Target, a probable chorismate pyruvate-lyase from Pseudoalteromonas: MLTFPLDISSHWHQNFTHLDATHSEWLLETGSLTAKLKHTFTEFSVQVLSEKHIKLNANQADVMGIEQQEVLCREVILYGDSKPRVYAQSWIPLAPLSENSLFLSLGERPLGEFIFQHPDLVRENLMITDFSQHAALQSLLTSLSIDESAIAARRSVFHLADLKLMVCEAFLPGAFE

Starting design, a 63-residue minibinder: NEYYKNFSPEEKKRIDLAMELMRLIDNAKDKGDEERFEKLVEIAKKKVSKRQYLFIMFVVFIV

Predicted starting complex, target first:
Amino acid sequence: MLTFPLDISSHWHQNFTHLDATHSEWLLETGSLTAKLKHTFTEFSVQVLSEKHIKLNANQADVMGIEQQEVLCREVILYGDSKPRVYAQSWIPLAPLSENSLFLSLGERPLGEFIFQHPDLVRENLMITDFSQHAALQSLLTSLSIDESAIAARRSVFHLADLKLMVCEAFLPGAFE
Amino acid sequence: NEYYKNFSPEEKKRIDLAMELMRLIDNAKDKGDEERFEKLVEIAKKKVSKRQYLFIMFVVFIV
Repeated sequence: MLTFPLDISSHWHQNFTHLDATHSEWLLETGSLTAKLKHTFTEFSVQVLSEKHIKLNANQADVMGIEQQEVLCREVILYGDSKPRVYAQSWIPLAPLSENSLFLSLGERPLGEFIFQHPDLVRENLMITDFSQHAALQSLLTSLSIDESAIAARRSVFHLADLKLMVCEAFLPGAFE
Repeated sequence: NEYYKNFSPEEKKRIDLAMELMRLIDNAKDKGDEERFEKLVEIAKKKVSKRQYLFIMFVVFIV
């Protein structure tokens, strides 16, 4: 699963023009995917599969536009109504946690308002896969008792000034119901 | 974990605290436990640096 965000067999690309309305609604969602799942389904829960420190190789670091460094790699399954809907993998750099300098002022503003309304918050390098089979996901699908099926995914790099993180989400069979 | 091994013992403690608070805050968010979320955010504000706090909240709101 760790290879999935860069898996060459997944055919990552930036052409969104061929998505139907349902797939566009999910793959191009600009807001919180957690909020969308909570709104779409009656029950929502998260299963943490893994939280590991990894050192990004050169290709992985290039995805984020950072130098090779250690990240927290967090893998989860998002459930809606007791069914696995999304596999998510995030790369969370550790270097920001070791530095003491702060170039952004927090002031007296509520932090949520600051983050979501800040002009420096950017989602870059949104990439998607077509609906296909993904070799890197086969062990996960087997563990979830999911027969081989077509899966689409997205990958984004988020910036808040010099702070960066990557989020990759695979929409499991039944995610779009 | 070679990068992590190069930090001083004090730096490792600061990173470990920030990581644990990030995980607890994210868990409270995922469960919809608003009271626990708010308490943990206030603890993080007091216990970690302003840069660490900003990054934790960035991760929590995006991830």

The site is a largely hydrophobic surface that includes target Ile92, Leu97, Leu111, Phe116, Phe158 and Leu165, bordered by the polar Glu51, His53 and Arg74. The binder's third helix covers the hydrophobic part, and its first helix runs along the border. All structures and binding changes here are computed predictions, not experimental observations. Each design is compared with the working design, the best so far, and substitutions always refer to the binder.

Is the predicted effect of Lys50→Leu with Ile62→Phe on affinity positive, negative, or null?

Result: Strongly negative. Binder Lys50 has no steady target contact, while Ile62 rests against target Leu121, Phe158 and Leu165. With both replaced, no reliable pose emerges, and this design alone cannot show which is responsible.

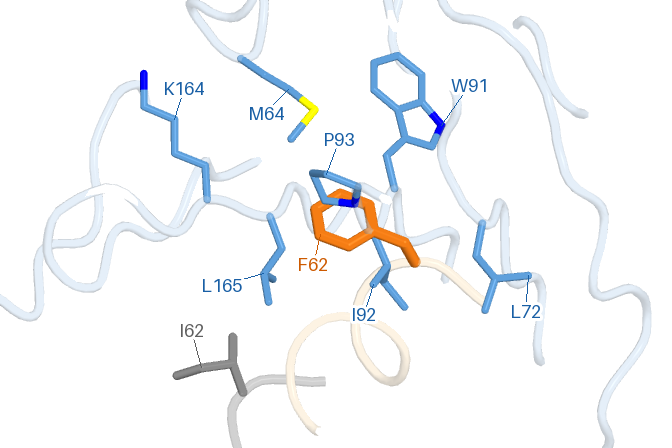
Ile62→Phe overlaid on the earlier pose, with the old side chain gray, the new one orange, and target residues including Ile92 and Leu165 blue. The close-ups each come from a single predicted structure, whose polar contacts are dashed; only those that persist from model to model count as bonds in the text.

Would dropping Ile62→Phe alone from the panel mean missing a better predicted binder?

Result: No, it is expected to bind about the same. The ring keeps target Leu121 and Phe158 and trades Leu165 for Phe116, apparently an even exchange of hydrophobic contacts. The binder retains Ile62.

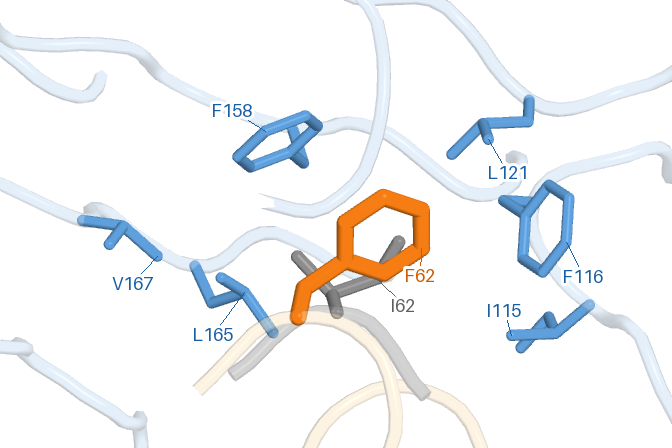
Ile62→Phe among target Phe116, Leu121, Phe158 and Leu165.

Suppose Lys50→Leu is swapped in by itself. Is that an upgrade for predicted binding?

Result: No, a large downgrade. The binder again lacks a dependable pose, so this substitution is enough to account for the pair's decline. Contacts do not explain it, though the lysine may support the binder's own structure.

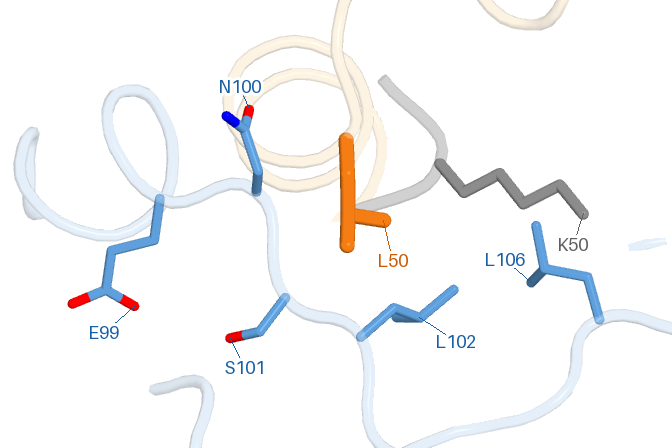
Lys50→Leu overlaid on the earlier pose, near target Glu99, Asn100 and Ser101.

Does Ser49→Tyr leave modelled binding intact?

Result: No, it impairs it severely. Binder Ser49, in the loop before the third helix, only grazes target Glu99, and the tyrosine variant cannot be placed with confidence. A bulky ring may not suit this turn.

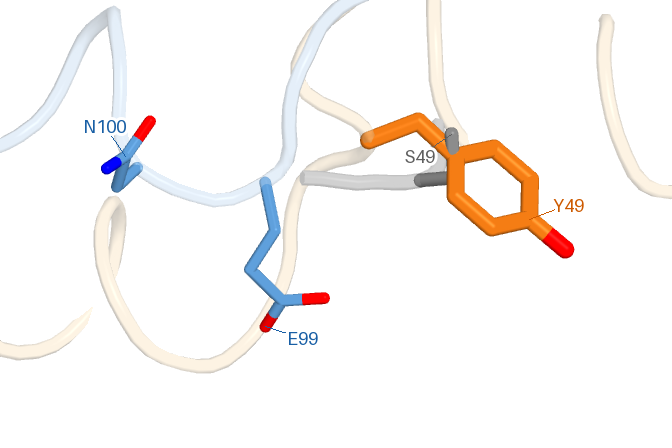
Ser49→Tyr beside target Glu99 and Asn100.

Is Met19→Tyr harmful or helpful to the predicted complex?

Result: Helpful. In the binder's first helix, Met19 lies against target His53 and Leu72. Tyrosine gives up Leu72, adds a hydrogen bond to His53 and reaches target Leu94 and Leu97. A ring with a polar tip plausibly suits this boundary between polar and hydrophobic surface. Tyr19 joins the working design.

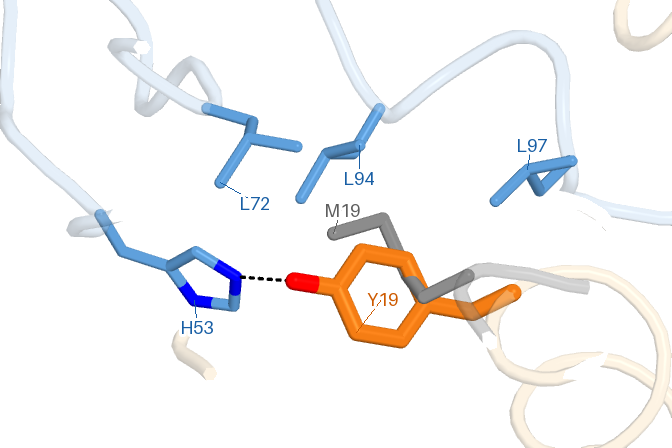
Met19→Tyr with target His53, Leu72, Leu94 and Leu97.

Is the computed effect of Arg51→Ile with Ile62→Glu positive, negative, or null?

Result: Negative. Binder position 51 loses its salt bridge to target Asp162, instead packing against that residue, Pro96 and Leu163. Binder Glu62 leaves target Leu121, Phe158 and Leu165 and hydrogen-bonds to Ser32 and Thr34, and the pose shifts. A charge in a hydrophobic patch is a likely cost, but the two substitutions are not separated.

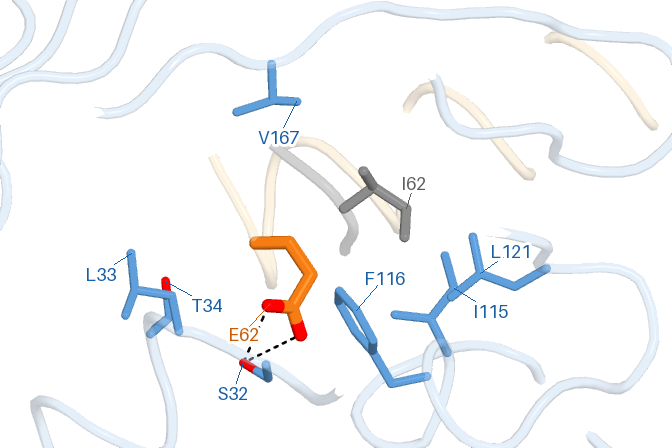
Ile62→Glu with target Ser32, Thr34, Ile115 and Phe116.

Would leaving out Arg51→Met mean overlooking a better binder?

Result: No, predicted binding declines sharply. Arginine touches target Leu102 and pairs with Asp162, whereas methionine only brushes target Leu104, Leu106 and Gly107. The loss may come from leaving this end of the third helix without a firm contact of any kind.

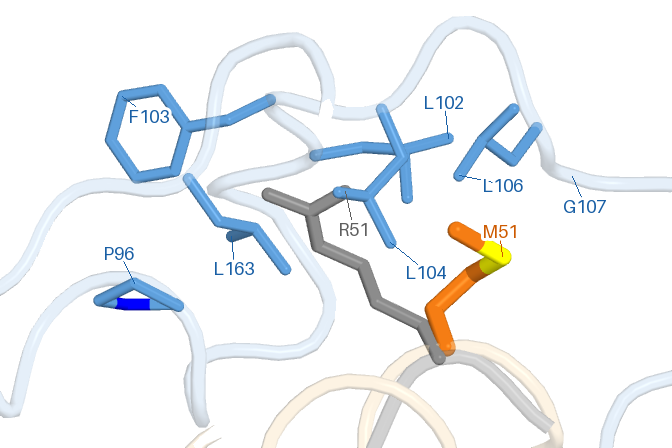
Arg51→Met near target Leu102, Leu104, Leu106 and Gly107.

Suppose a design carries Arg23→Lys. Is that a predicted upgrade?

Result: No, more of a wash. Binder Arg23 forms a salt bridge with target Glu51, which lysine hardly reaches, so that bridge seems to contribute little. Arginine stays.

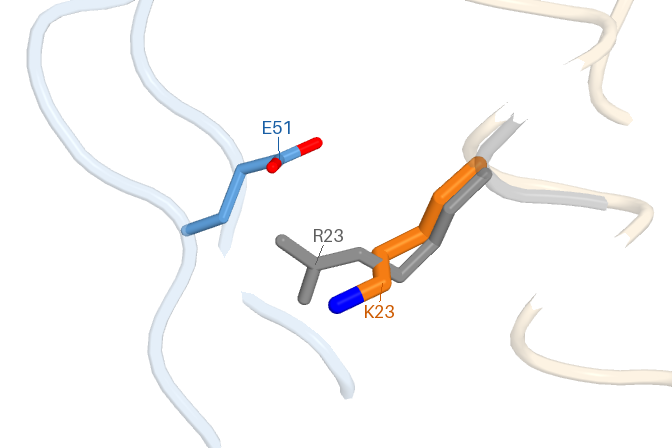
Arg23→Lys beside target Glu51.

Does predicted binding survive Arg14→His?

Result: No, it suffers greatly. Binder Arg14, in the first helix, has no persistent target contact at this stage, yet the histidine variant has no trustworthy pose. The contacts offer no explanation.

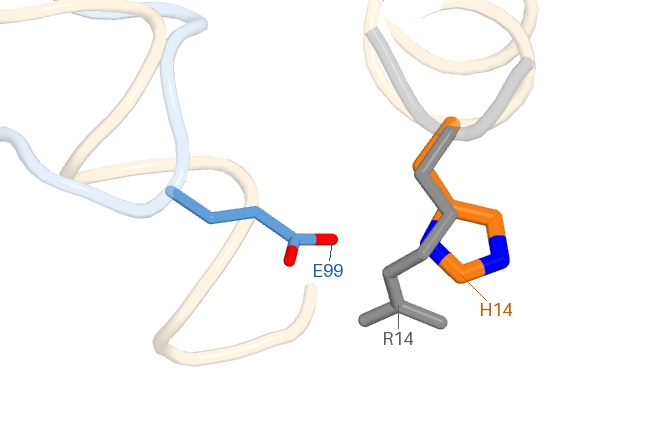
Arg14→His overlaid on the earlier pose, near target Glu99.

Are Arg14→Asn and Phe58→Trp together harmful or helpful to the modelled complex?

Result: Harmful. Binder Asn14, like the arginine, makes no steady contact. Tryptophan keeps phenylalanine's partners, including target Phe158, Leu160 and Leu165, and adds Ile115, but the bridge from binder Arg51 to target Asp162 disappears. This pair alone cannot assign the blame.

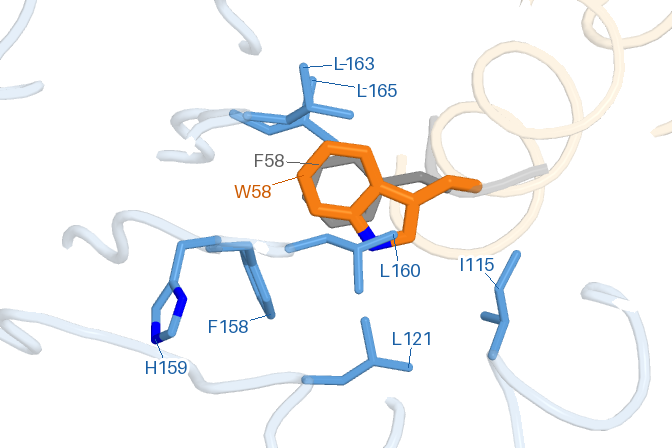
Phe58→Trp among target Ile115, Phe158, Leu160 and Leu165.

Is the effect of Ile56→Phe on computed affinity positive, negative, or null?

Result: Negative, by a wide margin. Binder Ile56, in the third helix, only skims target Leu97, and phenylalanine leaves the pose uncertain. Isoleucine's shape may matter for packing within the binder.

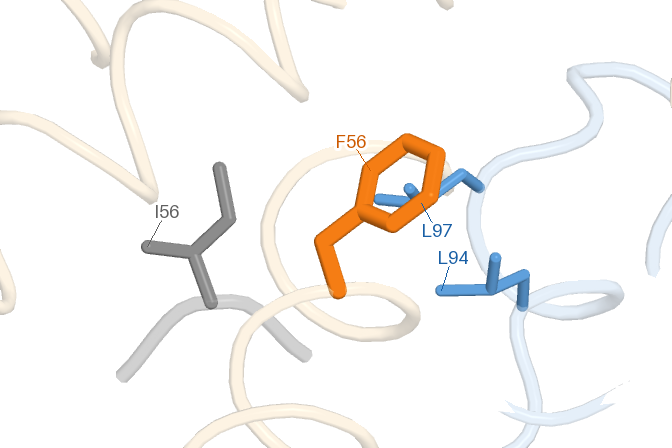
Ile56→Phe overlaid on the earlier pose, near target Leu94 and Leu97.

Would skipping the pair Asn1→Pro and Tyr3→Trp mean missing a better binder?

Result: No, predicted binding is about the same. In the binder's opening loop, Trp3 keeps target Leu94 and adds Ala95 and Ser98, while Pro1 loses asparagine's hydrogen bonds to target His53 and Glu70. A gain and a loss may cancel. The pair is not adopted.

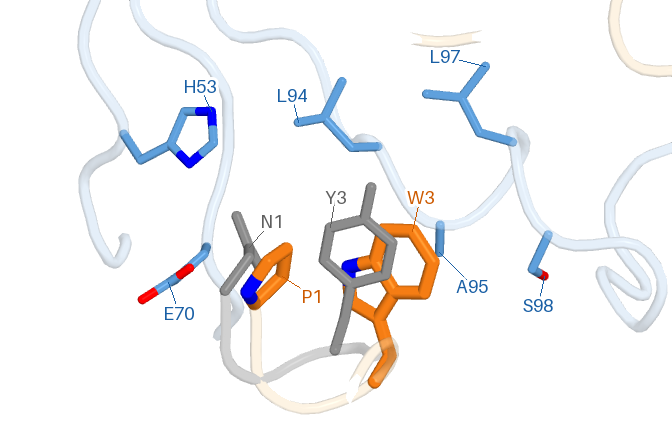
Asn1→Pro and Tyr3→Trp with target His53, Glu70, Leu94 and Ser98.

Suppose Asp30→Leu goes in. Does that upgrade modelled binding?

Result: No, it makes little difference. Leucine keeps the contact with target Val46 and replaces the salt bridge to target Arg74 with packing. Binder Val63 also gains a backbone hydrogen bond with that arginine, perhaps compensating. The working design keeps Asp30.

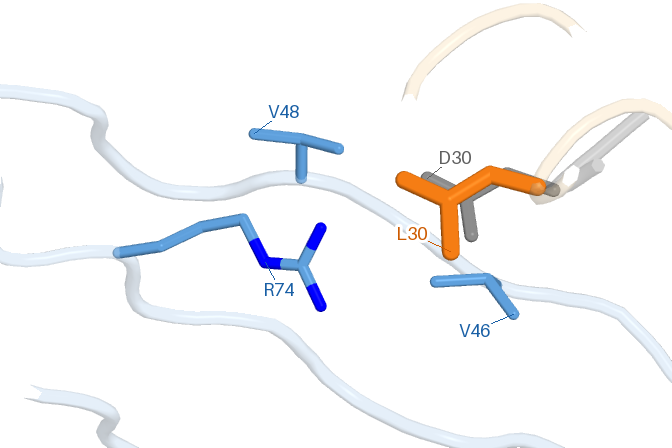
Asp30→Leu with target Val46, Val48 and Arg74.

Does Ile56→His leave predicted binding intact?

Result: No, it impairs it badly. Isoleucine's faint contact with target Leu97 seems too small to explain why no reliable pose remains. Both rings tried here fare poorly, suggesting a need for a compact aliphatic side chain.

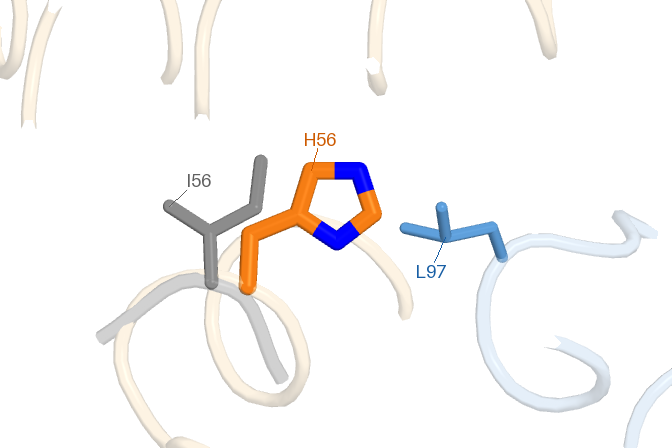
Ile56→His overlaid on the earlier pose, beside target Leu97.

Is Phe58→Trp on its own harmful or helpful to the computed complex?

Result: Very harmful. Tryptophan again adds target Ile115, but binder Arg51 loses target Asp162 and binder Met57 loses target Leu111. The larger ring may push its neighbours out of place. The decline is milder when binder Asn14 accompanies it, for reasons the contacts leave unclear.

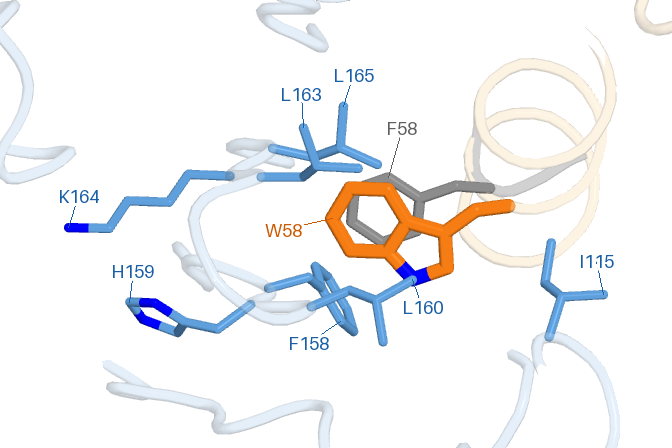
Phe58→Trp with target Ile115, Phe158, Leu163 and Leu165.

Is the predicted effect of Asp26→Leu positive, negative, or null?

Result: Positive. Binder Asp26, in the first helix, pairs with target Arg74 but also sits near the negative target Glu51. Leucine packs against the arginine instead, and binder Met22 gains contact with target Ile92. Relief from repulsion, with the added packing, probably outweighs the lost bridge. Leu26 is carried forward alongside Tyr19.

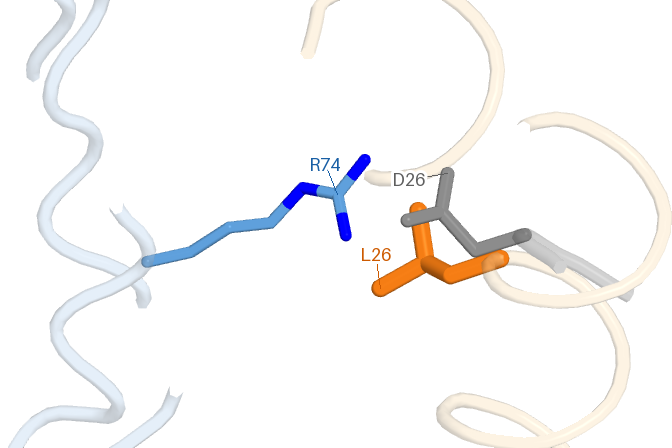
Asp26→Leu beside target Arg74.

Would dropping Arg51→His cost the panel a better binder?

Result: No, it is predicted to bind about as well. Arginine here bridges to target Asp162 and hydrogen-bonds to the backbone of target Glu99, while histidine bonds to the backbone of target Pro96. The salt bridge thus looks replaceable by another polar contact, something methionine does not supply. The binder keeps Arg51.

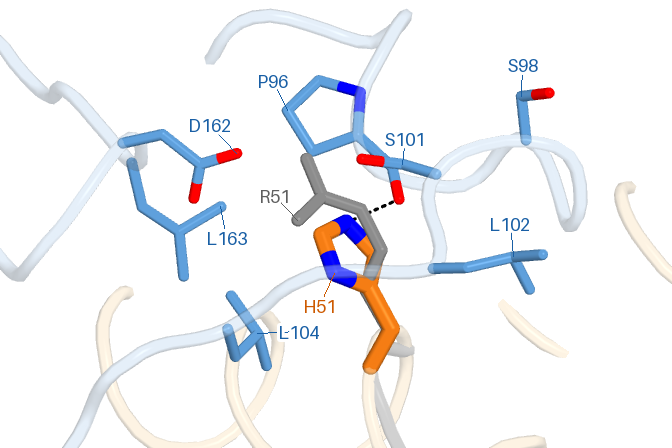
Arg51→His with target Pro96, Ser98 and Asp162.

Suppose Asn1→Met and Tyr3→Trp are swapped in together. Is that an upgrade for predicted binding?

Result: Yes, an upgrade. Binder Met1 settles against target Glu70 and Leu94, which asparagine by now only grazes. Binder Trp3 spans target Leu94, Ala95 and Ser98, where tyrosine meets just Ala95. Broader packing is the likely benefit. The neutral pairing of Trp3 with proline suggests that position 1 matters, but the working design has changed since, so neither substitution earns sole credit. Both are kept.

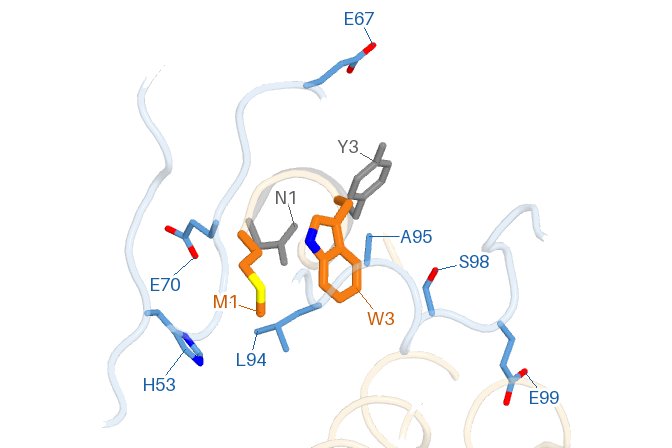
Asn1→Met and Tyr3→Trp with target Glu70, Leu94, Ala95 and Ser98.

Do Arg14→Tyr and Phe55→Tyr together leave computed binding intact?

Result: Yes, essentially untouched. Binder Arg14 now has a salt bridge to target Glu99, which tyrosine forfeits. Binder Tyr55 keeps target Pro96, Leu97 and Leu163, adds Leu165 and hydrogen-bonds to the Pro93 backbone. These effects may offset each other, and neither substitution is adopted.

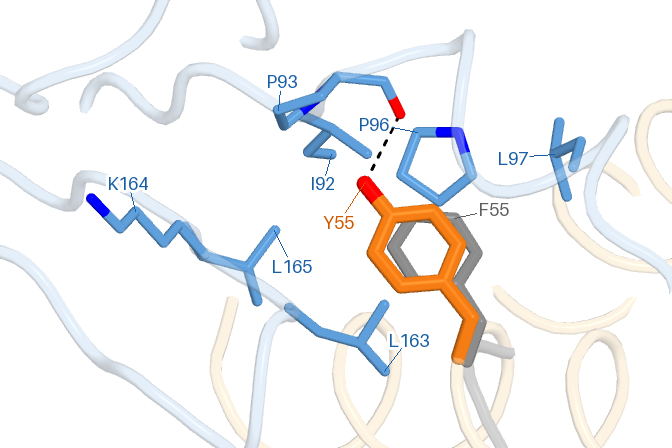
Phe55→Tyr among target Pro93, Pro96, Leu97 and Leu163.

The best design overall carries Asn1→Met, Tyr3→Trp, Met19→Tyr and Asp26→Leu, and is predicted to bind far better than the start, with a confidently modelled interface.

Its sequence: MEWYKNFSPEEKKRIDLAYELMRLILNAKDKGDEERFEKLVEIAKKKVSKRQYLFIMFVVFIV

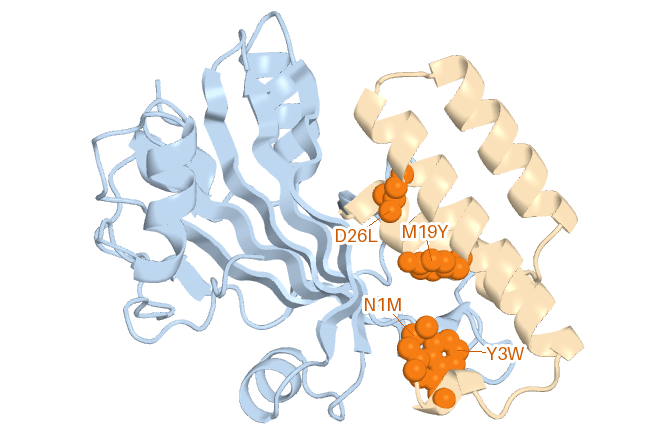
The whole final complex, with the target pale blue, the binder pale orange and the side chains that differ from the start as orange spheres.

Against this target, the predictions favor a hydrophobic face on the binder's third helix, made of Leu54, Phe55, Met57, Phe58, Val59, Phe61 and Ile62. Position 58 prefers phenylalanine to the larger tryptophan, while 62 accepts isoleucine or phenylalanine. Position 51 does best with a side chain that makes a polar contact, either arginine or histidine.

Around that core, they favor tyrosine at binder position 19, linking target His53 to Leu94 and Leu97, and leucine over aspartate at 26, near target Glu51 and Arg74. Methionine and tryptophan together at binder positions 1 and 3 extend the packing around target Leu94. The salt bridges from binder positions 23 and 30 each appear dispensable.

The predictions argue against methionine at binder position 51 and, less certainly, glutamate at 62. They also warn against tyrosine at 49, leucine at 50, histidine at 14, and phenylalanine or histidine at 56. Each of those replaces a residue with little or no target contact at the time, so lying outside the interface does not make a position safe to change.